The surface that the binder covers on this target, an AcrR family transcriptional regulator from Mycobacteriaceae, is mostly helical, with a greasy centre and charged residues around it. The binder is a nanobody, and it reaches this surface with all three of its CDR loops. Every structure and binding effect described here is computed, not measured; the effects are plausible, but they remain predictions. Residues in both chains are numbered sequentially along the sequences shown.

Target: MCDAAIALLAQDGPRGLSHLKVDRRAGVPDGTTSFYYRTRAALLRGVADQLIRYDAEAFTEAFKDAPTSSGEVIADVLARQILSIREEPQFSRTRARLELTMLATGDPDLAAGFEEMDVSFRALVGQFVLALQSGDVDPAILDEQATVLLAYLGGLIFAFANGSPQVMTRQDIARQMRAVIVGVAAERLGTH
Starting binder: QVKLEESGGGSVQTGGSLRLTCAASGRTDIPSAVGWFRQAPGKEREFVSGIYLRVDRTGYADSVKGRFTISRDNAKNTVDLQMNSLKPEDTAIYYCAAAIIVSRMGSAESYDYWGQGTQVTVSS

This is the structural model for those sequences.
């Protein structure tokens, strides 16, 4: 049911999502989705929870045999996850997530679910920023590095979910992530 | 692989205090999110407290708010749970859990790495 709803959101946006359309696309009896999700809000929350679960599973698998303290490993994992957006199923999942985040403005429960995932992802990015440091660094610089990197990653995610023709390798993305970190530090310190 | 080890369990009387510690072992750091769960005999495992590392965000089950404090020690690379004003109903095996990405802090399904547990016993 949730995978059918993800596909409908990705393809047709919010107007394409209804309990009946989910039932028809999933090949289940009419009324099945309403039995599990009594309202549209409940259906949207269920889809969001499934998308969040897919993301968590992907990151767990990606780090299964690799240290999370390695900046090189984290950069490679993030680059692979971003590039995967160009292909199914990540293309549809990412598009569905973007649609749901736009809807969340009018739905506090939906917004809260995405906020929690966002906090968790910010923590991972913070770990990456820290892994690239040599020695102690001003916490304000670390925070700016994380903030700017998050903006950069968000831009890539949006572009690939909208079918950007930009050709980028895994190494290109990883290098650009490091360049953001280095550039923020250089600009802050270069004012001397 | 992340390996988690709990320590600090034991027996205390009602009103006492204990401090539990969760440490990552081997060559890996603790992932970006840590949770404490507990399981009393005959009951389901329940959320106690959680913390997102590298951001200032913590969470607590209603039953422990104001009595328990979760914190992080960057120097030791550990996550601690300070348990004050302990009650007999706090008696359980306490588990440390961690994940790279957490979909919901209070859900055990969100956590991928688990310690073996440490016993906490609070006597009347």
């Amino acid at each position: 049911m949730c995978d059918a709803a993800i596909a409908l959101l990705a393809q047709d946006g919010p107007r394409g999502l209804s309990h009946l359309k989910v039932d028809r696309r999933a090949g289940v009896p009419d009324g099945t989705t309403s039995f599990y999700y009594r309202t549209r809000a409940a259906l949207l929350r269920g889809v969001a929870d499934q998308l969040i679960r897919y993301d968590a599973e992907a990151f767990t698998e990606a780090f299964k045999d690799a240290p999370t303290s390695s900046g090189e490993v984290i950069a490679d994992v993030l680059a692979r996850q971003i590039l995967s957006i160009r292909e199914e199923p990540q293309f549809s999942r990412t598009r569905a997530r973007l649609e749901l985040t736009m809807l969340a403005t009018g739905d506090p429960d939906l917004a809260a679910g995405f906020e929690e995932m966002d906090v968790s992802f910010r923590a991972l990015v913070g770990q990456f920023v820290l892994a690239l440091q040599s020695g102690d660094v001003d916490p304000a610089i670390l925070d700016e590095q994380a903030t700017v990197l998050l903006a950069y990653l968000g831009g890539l995610i949006f572009a690939f979910a909208n079918g950007s023709p930009q050709v980028m390798t895994r190494q290109d993305i990883a290098r650009q992530m490091r360049a953001v970190i280095v550039g923020v530090a250089a600009e802050r310190l270069g004012t001397h | 692989q992340v390996k988690l080890e709990e320590s600090g369990g034991g027996s205390v009387q009602t009103g006492g205090s204990l401090r539990l510690t969760c440490a990552a072992s081997g060559r890996t750091d603790i992932p970006s999110a840590v949770g404490w769960f507990r399981q009393a005999p005959g009951k389901e495992r329940e959320f106690v407290s959680g913390i997102y590392l590298r951001v200032d965000r913590t969470g607590y089950a209603d039953s422990v708010k104001g009595r328990f404090t979760i914190s992080r020690d960057n120097a030791k690379n550990t996550v601690d749970l300070q348990m004050n004003s302990l009650k007999p109903e706090d008696t359980a095996i306490y588990y440390c859990a961690a994940a790279i990405i957490v979909s919901r802090m209070g859900s055990a399904e969100s956590y991928d790495y688990w310690g073996q547990g440490t016993q906490v016993t609070v006597s009347s």

In the modelled starting complex, CDR3 fills the centre. Binder I101 sits among target A56, F59, M117, F121 and L124, and its neighbour I100 rests against F63, T68 and L124. Binder R104 forms a salt bridge with target D49, while the backbones of V102 and M105 hydrogen-bond to S120 and E116. From CDR2, Y52 hydrogen-bonds to E116 and lies against V119 and S120, V55 meets R122, R57 meets V119, and R54 meets G126. CDR1 contributes mainly S32, against A123. This starting binder is the first working design.

The first mutant, I100M/R104Y/Y113F, carries three CDR3 replacements that render the binder far less potent at binding the target, by prediction. I100 lies against F63, T68 and L124, R104 pairs with D49, and Y113 has no lasting contact with the target. The model places none of the three new side chains reliably. Tyrosine has no positive charge to offer D49, which is a likely part of the loss, but the replacements are not separated. The working design is unchanged.

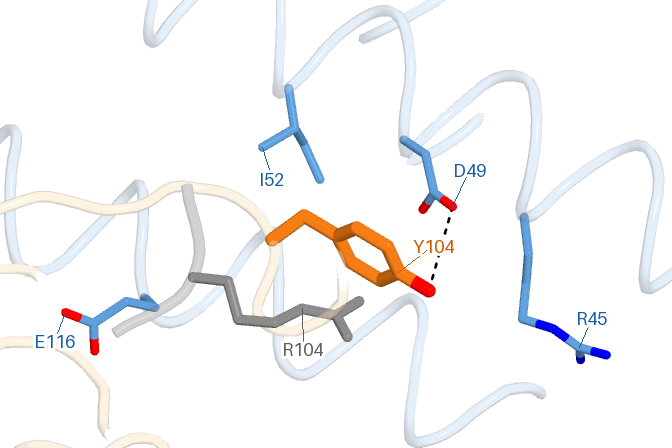
Close-up of R104Y near target residues R45, D49, I52 and E116, with the old side chain in gray, the new one in orange and the target in blue. Only one of the repeated predictions is pictured each time, with dashes for its possible hydrogen bonds; the text follows the consensus of the predictions, so the two can differ.

P31A/I100L/R104H, with one replacement in CDR1 and two in CDR3, is predicted to disfavor binding to the target strongly. P31 makes no stable contact beforehand, whereas I100 and R104 hold the places already described. No trustworthy arrangement emerges for the mutant. Histidine is a weaker positive partner for D49 than arginine, which may contribute, though the cost cannot be assigned to one position. The starting binder remains the working design.

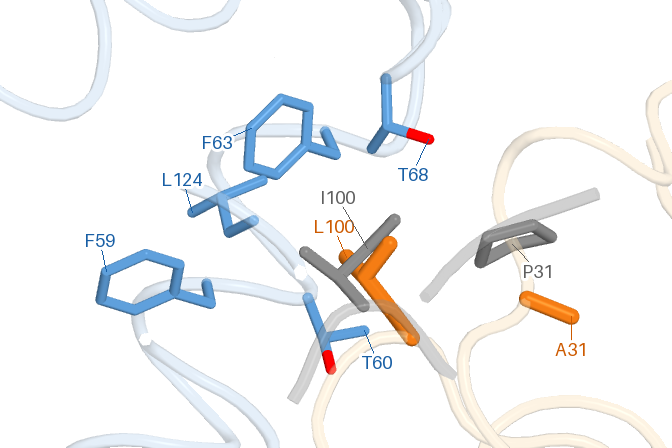
Close-up of I100L and P31A with target residues F59, T60, F63, T68 and L124.

In our computational screen, the CDR1 mutant D29A/P31L is predicted to weaken binding greatly. In the working design D29 only grazes target T68, S69 and Q127, and P31 has no stable contact. The mutant's own contacts are unresolved, and so little is at stake beforehand that the contacts do not explain so large a drop. Neither replacement is kept.

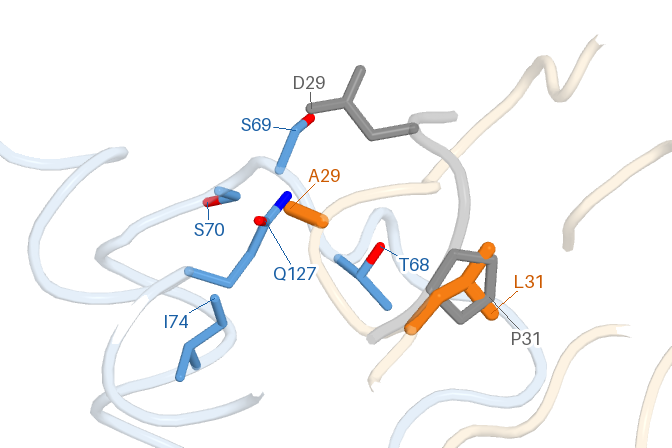
Close-up of D29A and P31L, laid onto the earlier pose, with target residues T68, S69, S70, I74 and Q127.

I101L/S103E, both in CDR3, renders the binder far less potent at binding the target, again by prediction. I101 occupies the greasy centre, while S103 lightly meets I52 and E116. Leucine resembles isoleucine in size and polarity, so the sharper chemical change is the negative charge arriving near target E116. Repulsion there is a possible reason, but the pair is tested only together and its pose is uncertain. The working design stays as it is.

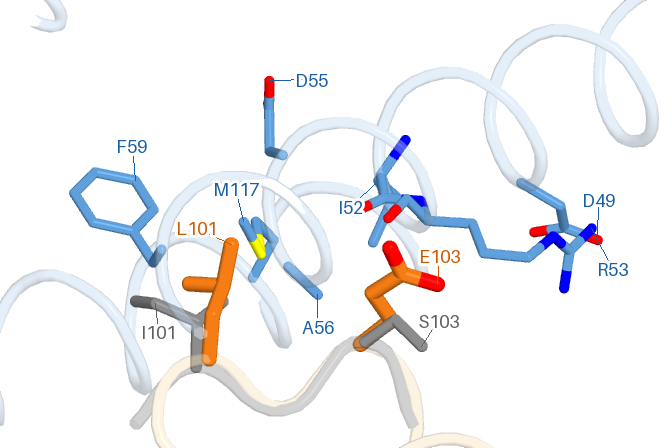
Close-up of I101L and S103E, laid onto the earlier pose, with target residues D49, I52, R53, D55, A56, F59 and M117.

R57Y/S103N, which joins a CDR2 replacement to a CDR3 one, is predicted to disfavor binding to the target by a wide margin. R57 lies along V119, and S103 has only its slight contact with I52 and E116. Tyrosine removes a positive charge from an acidic neighbourhood, which may matter, but the model gives no dependable new contacts and does not divide the effect. Both replacements are dropped.

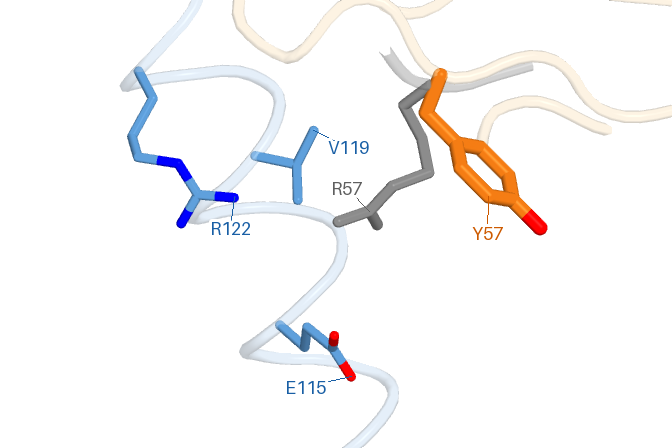
Close-up of R57Y, laid onto the earlier pose, with target residues E115, V119 and R122.

In our computational screen, the single CDR1 replacement R27I is predicted to weaken binding, plainly but less severely than the mutants above. R27 makes only a faint contact with target P67, and isoleucine's position is not resolved. The listed contacts do not account for the loss. R27 therefore stays.

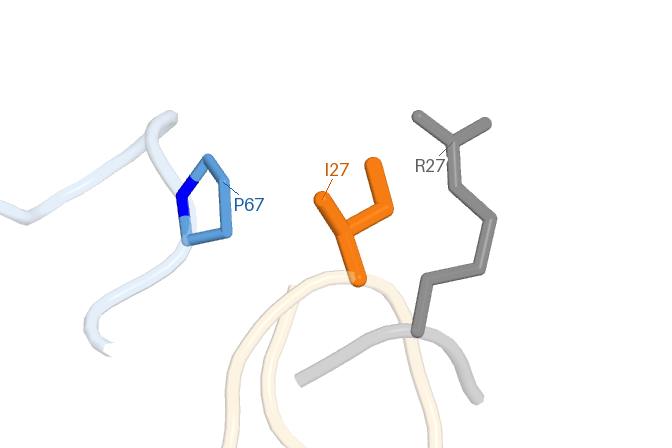
Close-up of R27I, laid onto the earlier pose, with target residue P67.

L53V/V55Q/R57L, three replacements in CDR2, renders the binder far less potent at binding the target, according to the model. Beforehand, L53 skims A123, V55 lies against R122, and R57 lies against V119. The mutant has no reliably modelled contacts. Two nonpolar side chains become smaller or more polar and an arginine loses its charge, so several small costs may add up, but none can be singled out. The working design is still the starting binder.

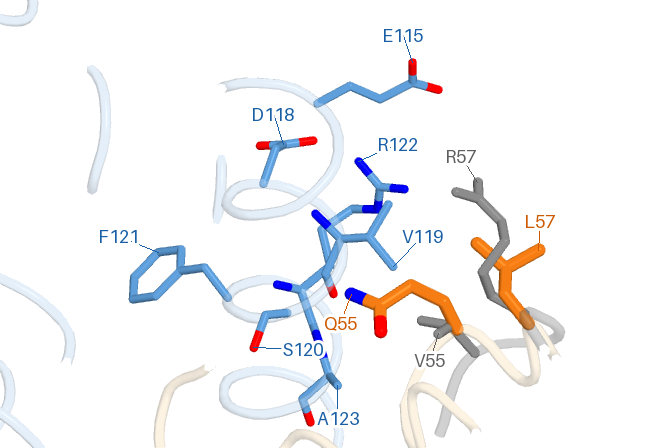
Close-up of V55Q and R57L, laid onto the earlier pose, with target residues E115, D118, V119, S120, F121, R122 and A123.

P31L on its own, in CDR1, is predicted to favor binding to the target. P31 has no lasting contact, while L31 lightly meets L124 and Q127. Nearby, the T28 backbone gains a hydrogen bond to Q127, S32 reaches S120, and V55 reaches V119. Leucine's larger nonpolar side chain probably suits L124, although much of the visible gain lies at other binder positions. The same leucine fails alongside A29 in an earlier mutant, so its value depends on its company. P31L is carried forward.

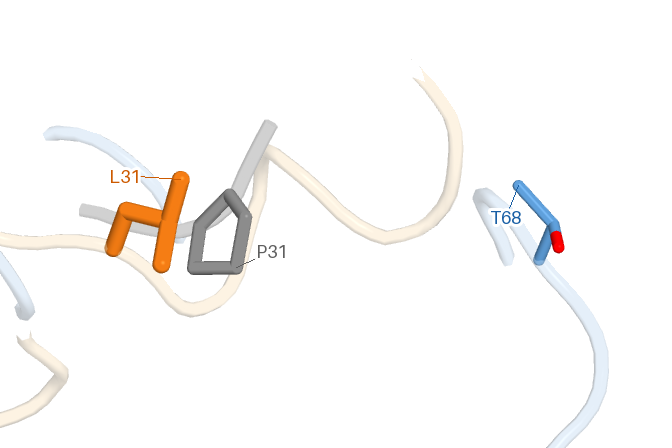
Close-up of P31L with target residue T68.

In our computational screen, S103E in CDR3 is predicted to weaken binding strongly when made alone in this new working design. S103 now rests against I52, and the model does not settle where the glutamate goes. A negative charge could suffer near target D49 or profit from R53, so the contacts leave the reason open. S103 is retained.

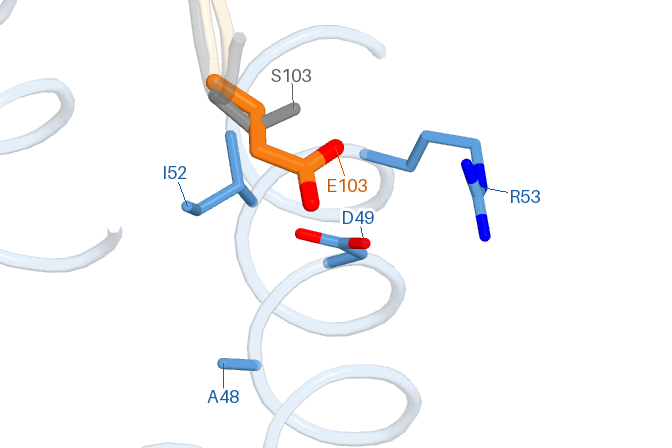
Close-up of S103E, laid onto the earlier pose, with target residues A48, D49, I52 and R53.

R54S/I101L/S103E, one replacement in CDR2 and two in CDR3, renders the binder more potent at binding the target in the model. R54 had hydrogen-bonded to Q127 and lain against G126, Q127 and L130; S54 hydrogen-bonds to the backbone of A123 and keeps G126. L101 gives up A56 but gains M117 and S120 while holding F59, F121 and L124. E103 now lies against I52, R53 and A56, where attraction to the basic R53 is a plausible benefit. Since S103E fails alone in the same background, the gain needs at least one of its two companions, though which one is not shown. All three replacements are carried forward.

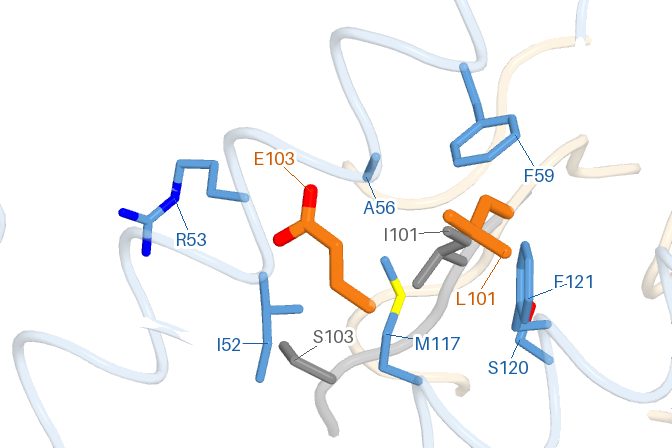
Close-up of I101L and S103E with target residues I52, R53, A56, F59, M117, S120 and F121.

R27I/D112T, pairing CDR1 with CDR3, is predicted to favor binding to the target. In the current working design, R27 hydrogen-bonds to the backbone of F63 and A66 and touches S69; I27 trades this for contact with A66, T68 and S69. T112 sits more firmly against T60 than D112 did, while E103 loses A56. Trading charged side chains for uncharged ones may suit this lightly polar edge. R27I weakens the starting binder when made alone, so either D112T or the changed background may be what makes it acceptable. Both replacements join the working design.

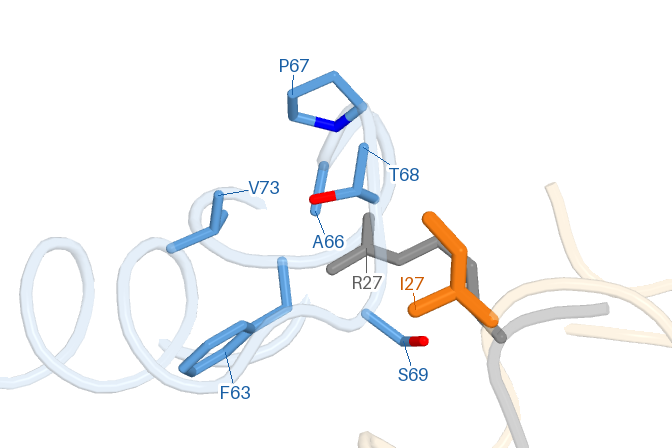
Close-up of R27I with target residues F63, A66, P67, T68, S69 and V73.

In our computational screen, L101W in CDR3 is predicted to weaken binding severely. L101 lies among A56, F59, M117, S120, F121 and L124, close contacts on several sides. Tryptophan is aromatic, like F59 and F121, but much bulkier than leucine, and it probably does not fit the space; the model finds no reliable position for it. L101 stays.

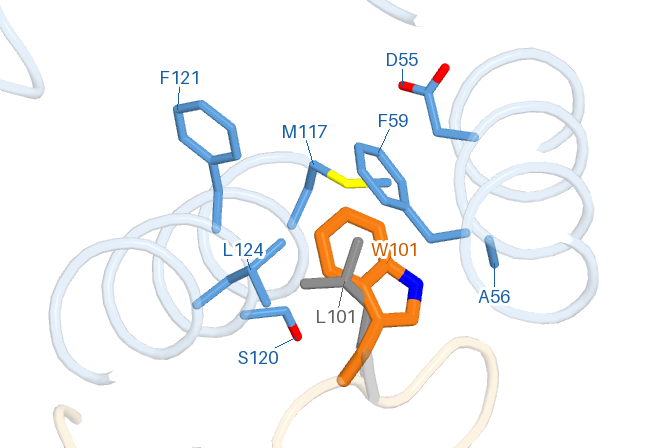
Close-up of L101W with target residues D55, A56, F59, M117, S120, F121 and L124.

R57E in CDR2 renders the binder far less potent at binding the target, as modelled. In the working design R57 forms a salt bridge with target E115 and lies against V119. Glutamate reverses the charge and sets two acidic side chains near each other, so repulsion is the likely reason. This replacement is tested alone, so the loss belongs to it. R57 is kept.

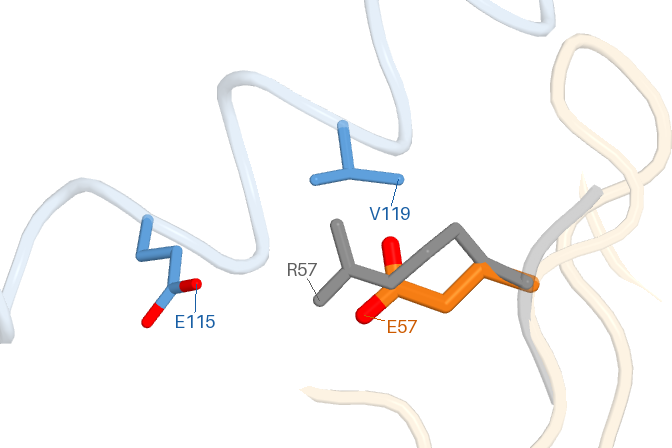
Close-up of R57E, laid onto the earlier pose, with target residues E115 and V119.

D29S/R104D, in CDR1 and CDR3, is predicted to disfavor binding to the target strongly. D29 lies against A131, and R104 holds its salt bridge with D49. Aspartate at 104 would put like charges together, a probable cause of much of the loss, while the effect of S29 remains hidden. The working design does not change.

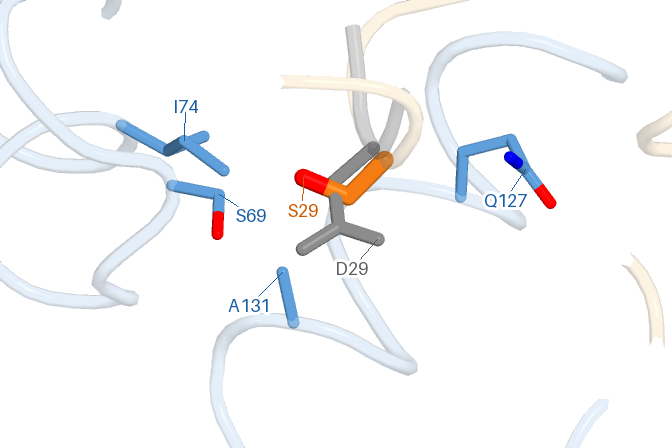
Close-up of D29S, laid onto the earlier pose, with target residues S69, I74, Q127 and A131.

In our computational screen, R104E, a lone CDR3 replacement, is predicted to weaken binding greatly. The salt bridge between R104 and target D49 cannot survive the change, because glutamate carries the same charge as D49. Here nothing else is altered, so the loss can be assigned to position 104. The arginine remains.

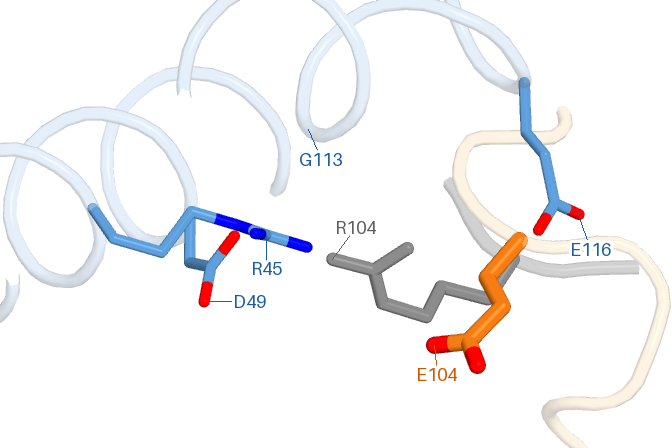
Close-up of R104E, laid onto the earlier pose, with target residues R45, D49, G113 and E116.

I30W/V102I, in CDR1 and CDR3, renders the binder far less potent at binding the target, by prediction. I30 rests against F63, and the V102 backbone hydrogen-bonds to S120. Both new side chains are larger, tryptophan much more so, and crowding is a reasonable guess, but the two are not separated and the mutant's contacts are unresolved. Neither is kept.

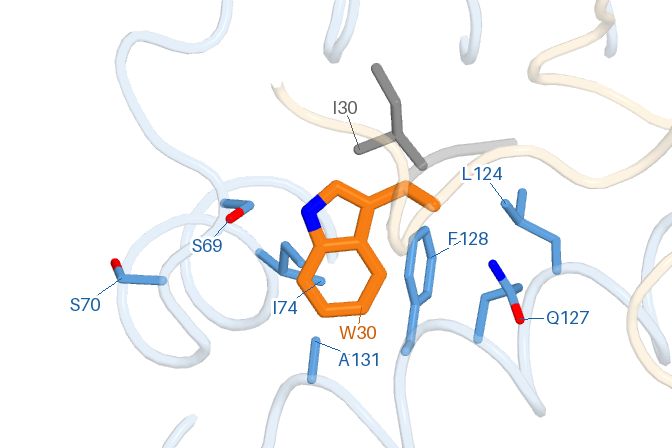
Close-up of I30W, laid onto the earlier pose, with target residues S69, S70, I74, L124, Q127, F128 and A131.

D29A in CDR1 is predicted to favor binding to the target. D29 lies against A131; A29 makes only light contact with I74, L124, Q127, F128 and A131. Elsewhere I27 gains F63, and Y52 gains A123 and a hydrogen bond to the backbone of E116, while L101 loses F59 and M117. Removing a charge beside mostly nonpolar residues is a plausible reason. The same replacement fails with P31L in the starting binder, so its benefit appears to depend on the later background. D29A is carried forward.

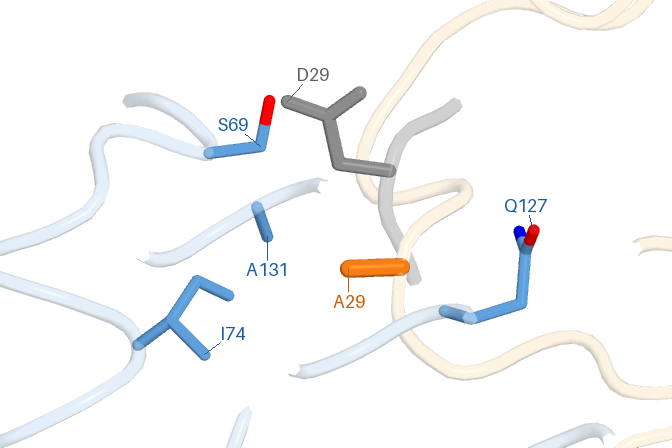
Close-up of D29A with target residues S69, I74, Q127 and A131.

This last mutant is the best design overall, and its binding is predicted to be far stronger than that of the starting binder. It carries R27I, D29A, P31L, R54S, I101L, S103E and D112T.

Final binder: QVKLEESGGGSVQTGGSLRLTCAASGITAILSAVGWFRQAPGKEREFVSGIYLSVDRTGYADSVKGRFTISRDNAKNTVDLQMNSLKPEDTAIYYCAAAILVERMGSAESYTYWGQGTQVTVSS

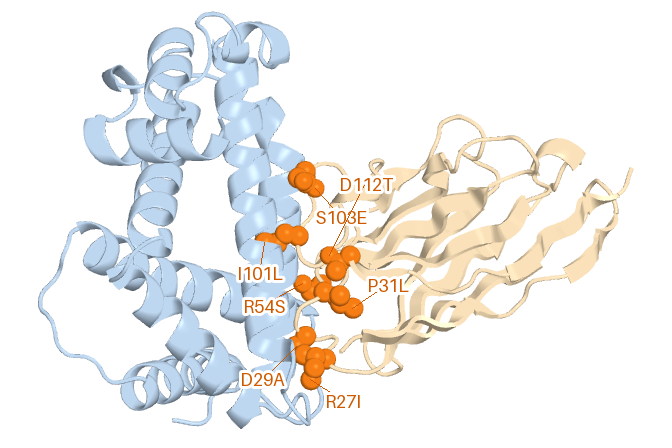
The whole final complex, with the target in pale blue, the binder in pale orange and the side chains that differ from the starting binder as orange spheres.

Taken together, the predictions favor a binder with a nonpolar core and well-placed charges around it. At the centre, position 101 wants a medium-sized aliphatic side chain: leucine serves in the final design, against I52, F121 and L124 among others, and tryptophan is to be avoided. Position 100 keeps isoleucine, against A56, F59 and T60; leucine and methionine there appear only in losing combinations, so the case against them is weaker.

The charged positions are the clearest. Position 104 needs a positive side chain for target D49, and position 57 needs one for E115. Glutamate fails alone at both, and every other replacement tried at either position belongs to a losing combination. At 103, glutamate forms a salt bridge with R53 in the final model, but it is favored only in company with S54 and L101, and should not be introduced alone.

At the CDR1 edge, the predictions favor isoleucine at 27, alanine at 29 and leucine at 31, each with the caution that it also appears in a losing mutant. Isoleucine at 30 and valine at 55 are best left in place, though their replacements are never tested alone. In CDR2, Y52 reaches E116, V119, S120 and A123, and a small polar serine at 54 suits the A123 backbone and G126, though its own share of the gain is unknown. Finally, the backbones of T28 and L31 hydrogen-bond to Q127, that of V102 to S120 and that of M105 to E116, so changes that could shift these loops deserve care.